# A minibinder against the strands and loops of SepF

This site on the bacterial cell division protein SepF posed a mixed chemical problem: a helical binder had to cover greasy side chains on strands and loops while accommodating the charges and backbone groups among them.

Target sequence: MVQHHSPINPIVPNYKDFEIVVLEIHSEQDTEKALQILRQRKPVILKLTRLKPEKAQRVVDWMAGGTHAIDGRTLWIGEQTFLFVPSSVQIVSSKNKPVSISPQVVKK

Starting binder: SGPPTPEERLEYVIFAVQVLRAHGETELALEIARSSYRFFKAREAKLSPDARAVLAELRQIVEELEREVRAAQ

Predicted starting complex, target first:
Amino acid sequence: MVQHHSPINPIVPNYKDFEIVVLEIHSEQDTEKALQILRQRKPVILKLTRLKPEKAQRVVDWMAGGTHAIDGRTLWIGEQTFLFVPSSVQIVSSKNKPVSISPQVVKK
Amino acid sequence: SGPPTPEERLEYVIFAVQVLRAHGETELALEIARSSYRFFKAREAKLSPDARAVLAELRQIVEELEREVRAAQ
């Protein structure tokens, strides 16, 4: 039972090393500012709670299109609150971690 | 790309919340954590066991943030 696989060990990130830009959107016109930030490869949280639902949906659709164009991810994360992440930000589930092949005992 | 799974959504929620928390935005982190927790908790029966485990992790983060926010006031 031998597996030829390089392990990728999940690591708890040092969250202080990451940046997220938070924008509260007051009008559909603010969407271009949010897209510009995303193009700079920074994760963006949009709070859309000040918009009526139909306008909020249009902003999200526009942002999702722009995010998709750069291979990013669009995620609902709360009440009228969305996260847009560039492709450079990846979160690896521990469920999907590879099988380890290294010796298992190392002492300091 | 396809829509994220509930497990994946919860993992990104935790990422966003913990980044905000690390930068001192604890009230916003708590707001997002609570809103997402309520949404997925109400739908818990439809979640996979793996997603439920991540939801439990989010619950612990909510409780920690509630204490942090209360202590700062």

All structures and effects described here were predicted by a model, not measured. Each design was made from the current lead, and its swaps were carried forward only where stated.

## The first helix and the loop beyond it

The first design combined F to M at position 15 with A to V at position 22, and predicted affinity fell. The phenylalanine had touched target Y15, F18, V89 and I91, whereas methionine reached only I91. Valine kept alanine's partners, so the lost ring seemed the likelier cause.

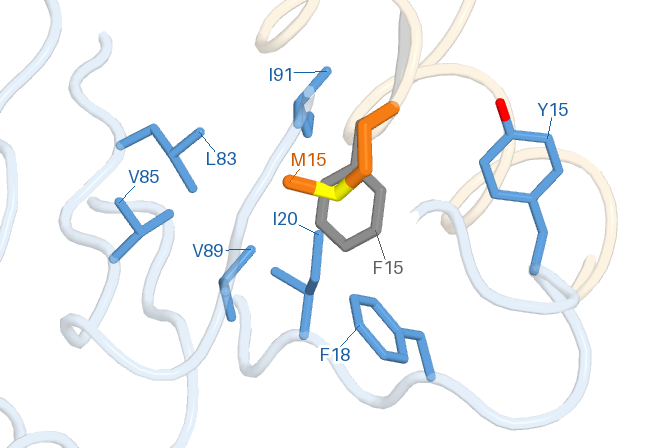
F to M at position 15 near target F18 and I91, with the old side chain gray, the new orange and target residues blue. Only one of the repeated predictions is pictured each time, with dashes for its possible hydrogen bonds; the discussion ignores those that don't recur across predictions.

V to T at position 19, with E to R at position 25, was a predicted improvement and became the current lead. Threonine kept valine's contacts with target F18 and I20 but lost Y15. In the loop, arginine grazed target V22, where glutamate had made no steady contact. These small differences did not explain the gain.

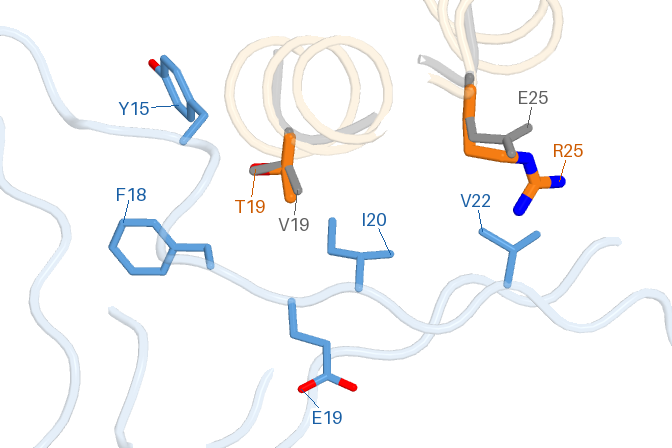
V to T at position 19 and E to R at position 25, near target F18, I20 and V22.

V to Y at position 13 gave a far weaker binder in the model. Tyrosine still lay against target I77 and added a hydrogen bond to the W76 backbone, while binder A22 lost its backbone bond to target K16. Perhaps the larger ring disturbed the seating of the helix.

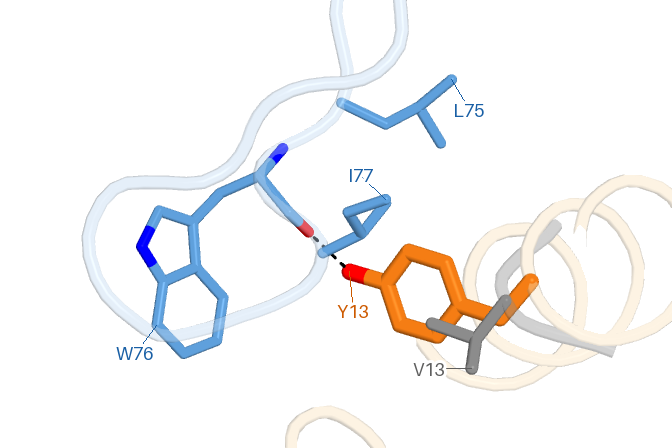
V to Y at position 13, beside target W76 and I77.

With E to D at position 8 and F to D at position 15, the binder was predicted to hold far more loosely and could not be placed reliably. Glutamate had formed a salt bridge with target R73, and phenylalanine had covered the hydrophobic patch around target F18 and I91. Shortening the first or charging the second could each have hurt.

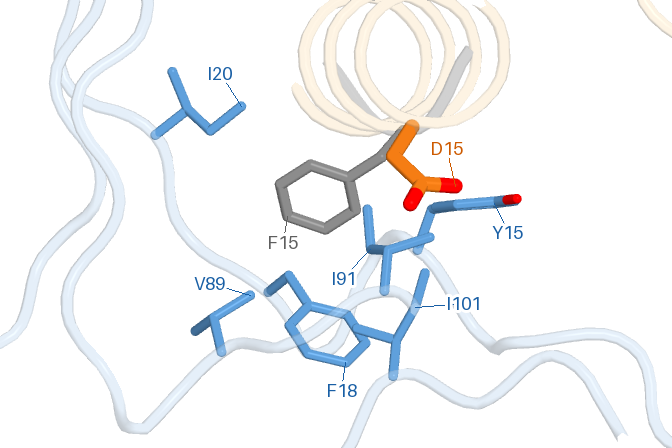
F to D at position 15, overlaid on the earlier pose near target F18 and I91.

For E to S at position 7 with F to W at position 15, the prediction was a gain, and both swaps joined the current lead. Serine preserved the hydrogen bond to target S93. Tryptophan kept phenylalanine's partners and added target P43, L83 and V85. That broader nonpolar coverage plausibly helped, although neither swap was tested alone.

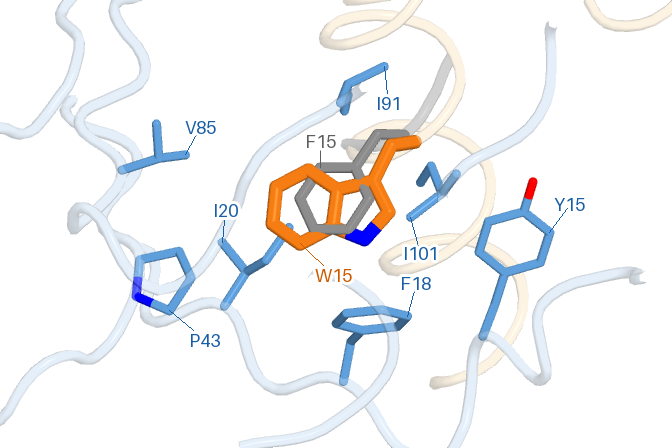
F to W at position 15, among target F18, P43, V85 and I91.

According to the model, Y to M at position 12 sharply lowered affinity. Methionine retained target L75 and I91 and reached I101, but gave up L83 and V85; binder W15 also lost target V85. A flexible chain apparently could not replace a flat ring against these strands.

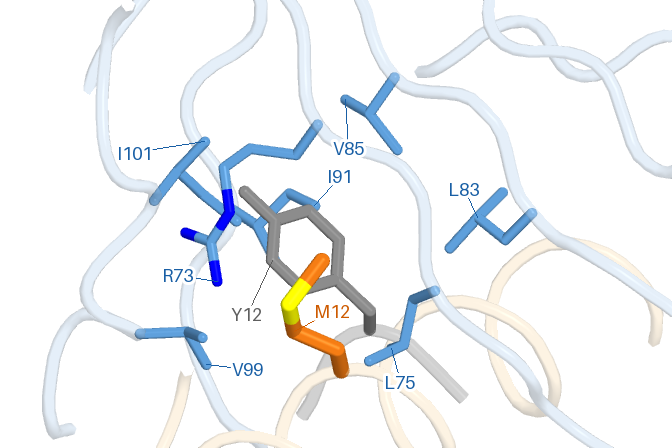
Y to M at position 12, facing target L75, L83 and V85.

The next design carried R to N at position 9 and W to L at position 15, and computed affinity held about steady. Asparagine hydrogen-bonded to the backbone of target W76, a residue arginine had only brushed. Leucine kept just target Y15 and F18. The new bond may have offset the lost packing.

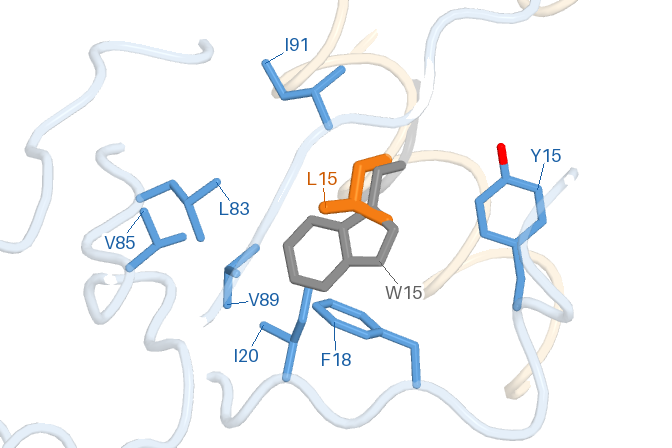
W to L at position 15, near target Y15 and F18.

W to R at position 15 with T to G at position 19 amounted to a large predicted setback, with no dependable placement. Both old side chains had rested on target F18 and I20. Arginine presumably brought charge to a greasy surface, while glycine removed packing and may have loosened the helix.

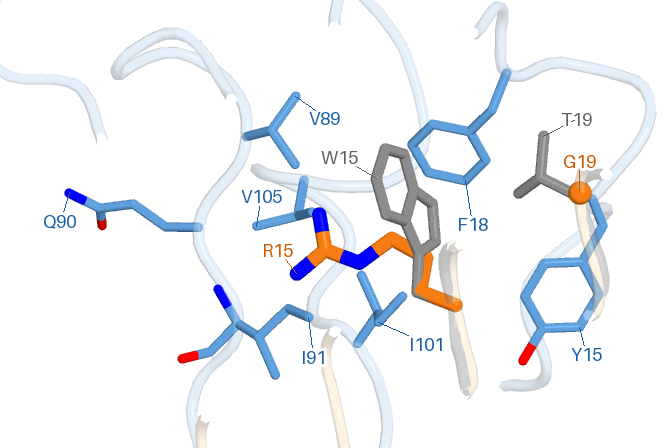
W to R at position 15 and T to G at position 19, overlaid on the earlier pose near target F18 and I91.

## The face formed by both helices

R to Y at position 9 with I to V at position 32 made a weaker predicted binder. Tyrosine engaged target L75, I101 and the W76 backbone, where arginine had been marginal. Valine kept target I77 but lost T81, and binder P4, Y12 and V13 each lost a strand contact, possibly outweighing the local gains.

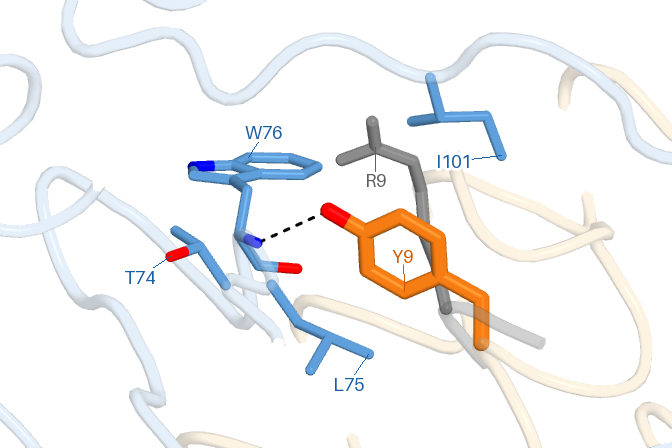
R to Y at position 9, beside target L75, W76 and I101.

With W to M at position 15 and H to D at position 23, modelled binding was much as before. Methionine touched only target F18, and aspartate lost histidine's contacts with target K16 and the F18 backbone. The binder shifted and its R9 engaged target W76, but the contacts did not fully explain this tolerance.

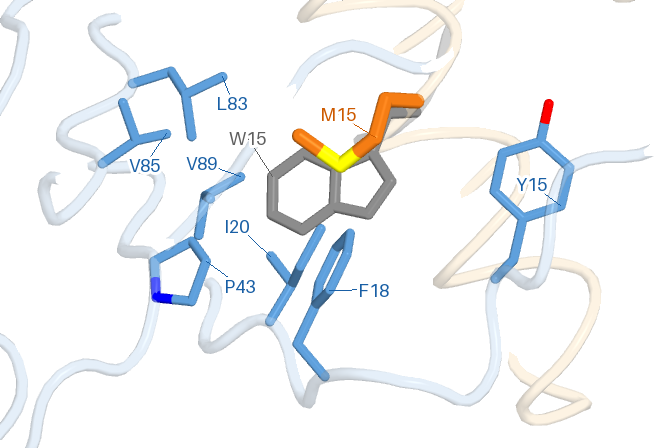
W to M at position 15, near target Y15, F18 and I20.

The prediction for T to M at position 19 with I to M at position 32 was a large loss. Binder M19 added target Y15 and E19, while M32 traded target I77 and T81 for I45. The pose moved and binder W15 lost target F18, suggesting that the longer chains displaced their neighbours.

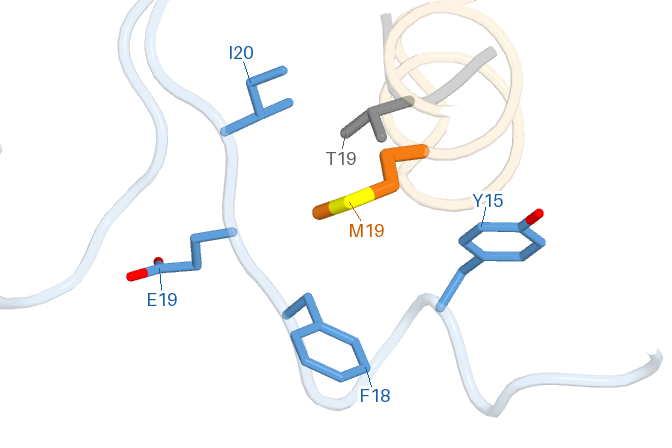
T to M at position 19, against target Y15, F18, E19 and I20.

E to N at position 11, again with T to M at position 19, lowered expected affinity. Glutamate had leaned on target I91, which asparagine only skimmed. Methionine added target Y15, but binder W15 lost target F18 and I20, again hinting at competition between binder positions 15 and 19.

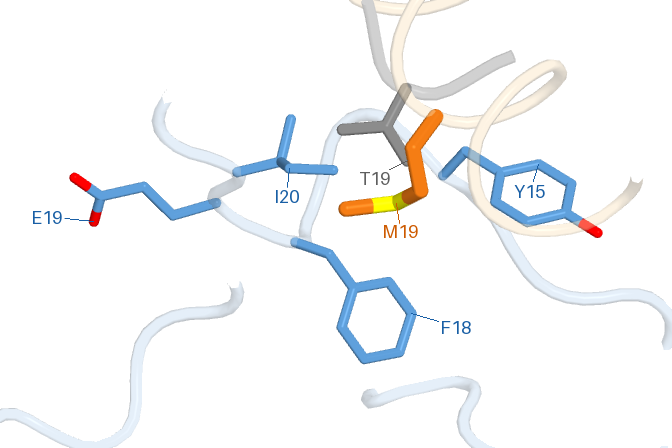
T to M at position 19, with target Y15, F18 and I20.

## The rim and centre of the hydrophobic patch

The binder was next changed by H to N at position 23, and predicted affinity rose, making this the current lead. Asparagine kept the hydrogen bond to the target F18 backbone but released K16. The pose shifted: binder R9 bonded to the target W76 backbone and binder Y12 reached target V89, though some packing elsewhere was lost. The compact amide may have allowed better overall seating.

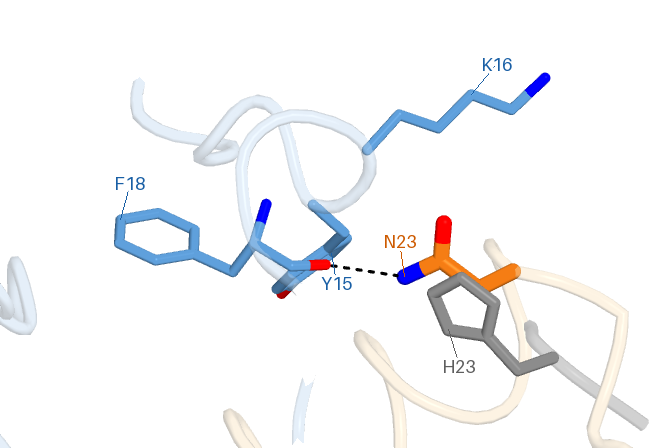
H to N at position 23, beside target K16 and F18.

W to M at position 15 with F to S at position 39 was a severe setback in the model. The pose moved, methionine kept only target I91, and serine scarcely reached the target stretch from W76 to E79 that phenylalanine had covered. Stripping an aromatic from each helix probably removed too much packing.

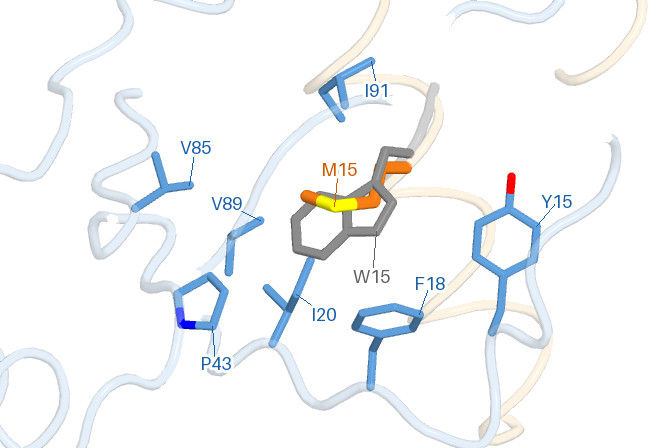
W to M at position 15, near target F18, V89 and I91.

R to K at position 9 with E to W at position 31 yielded a binder expected to be weaker. Lysine kept target L75 but lost W76, including the backbone bond. Tryptophan lay against target K47 in place of glutamate's salt bridge. Either lost polar interaction could have been responsible.

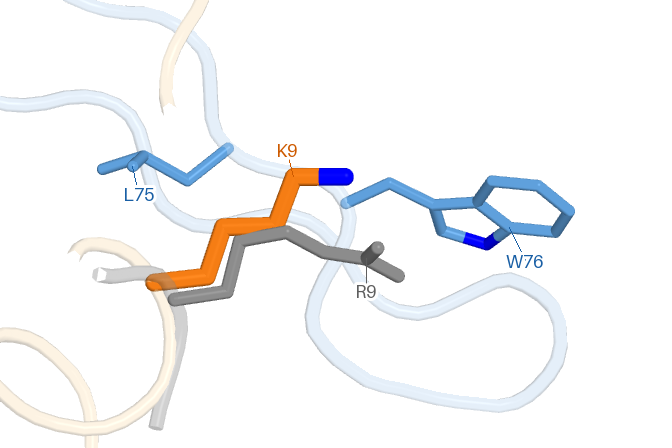
R to K at position 9, beside target L75 and W76.

Given W to R at position 15 and T to R at position 19, the binder was predicted to bind far more loosely. In a shifted pose, its R15 only grazed target I91 and V92, while R19 kept target F18 and I20 but lost Y15. The hydrophobic patch seemed a poor home for these charges.

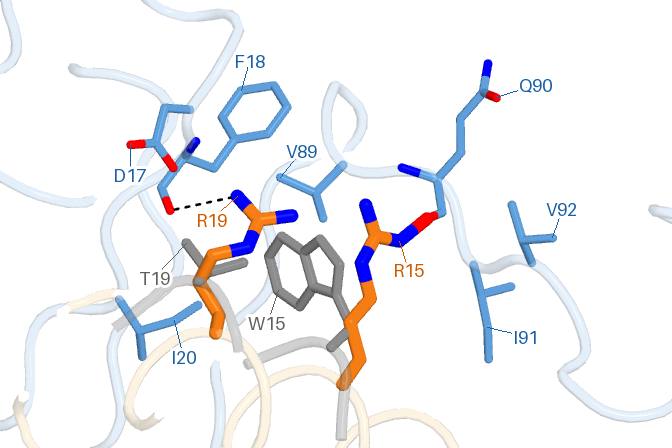
W to R at position 15 and T to R at position 19, near target F18, I20 and I91.

For R to Y at position 9 with W to V at position 15, the computed result was a large loss, with no trustworthy pose. Arginine had gripped target L75 and W76, and tryptophan had spanned the hydrophobic patch. Valine was plausibly too short, though tyrosine may have shared the blame.

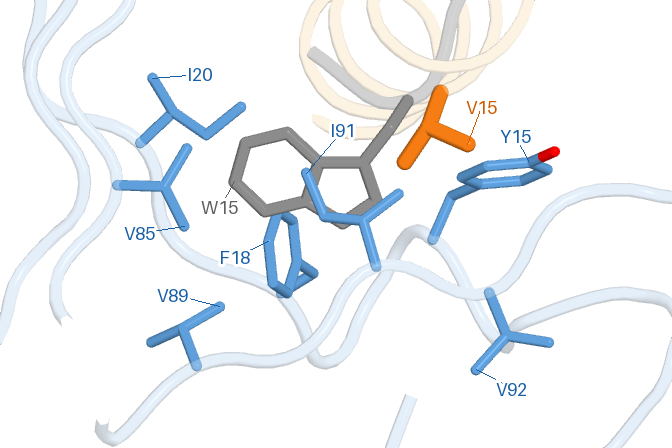
W to V at position 15, near target F18, V85 and I91.

## The whole interface

The best design was predicted to bind far better than the start, with a confidently modelled interface. It carried the new residues S7, W15, T19, N23 and R25.

Final binder: SGPPTPSERLEYVIWAVQTLRANGRTELALEIARSSYRFFKAREAKLSPDARAVLAELRQIVEELEREVRAAQ

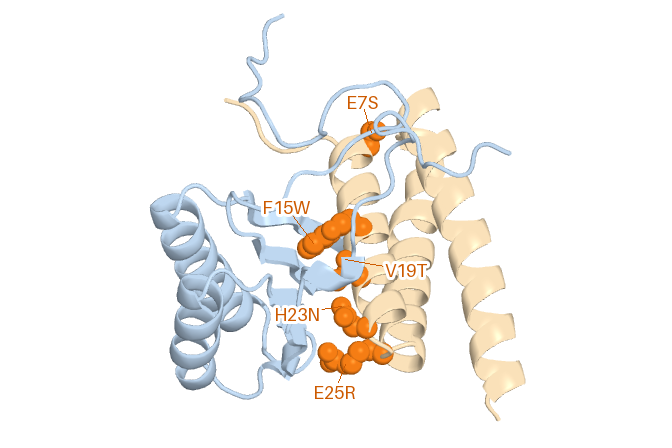
The final complex, with the target pale blue, the binder pale orange and side chains that differ from the start as orange spheres.

The predictions favored an aromatic centre on the binder: Y12 against target L75, L83 and V85, and W15 across the patch around target F18 and I91. Leucine or methionine at binder position 15 was tolerated in some combinations, but every design with a charge or valine there fared much worse.

Around that centre, they favored compact binder residues: valine at 13, threonine at 19 and a backbone-bonding asparagine at 23. Tyrosine at 13 was a swap to avoid, as apparently were long side chains or glycine at 19. Paired swaps gave more tentative support for keeping binder R9 on the target W76 backbone, binder E31 opposite target K47, and hydrophobic I32 and F39 on the second helix.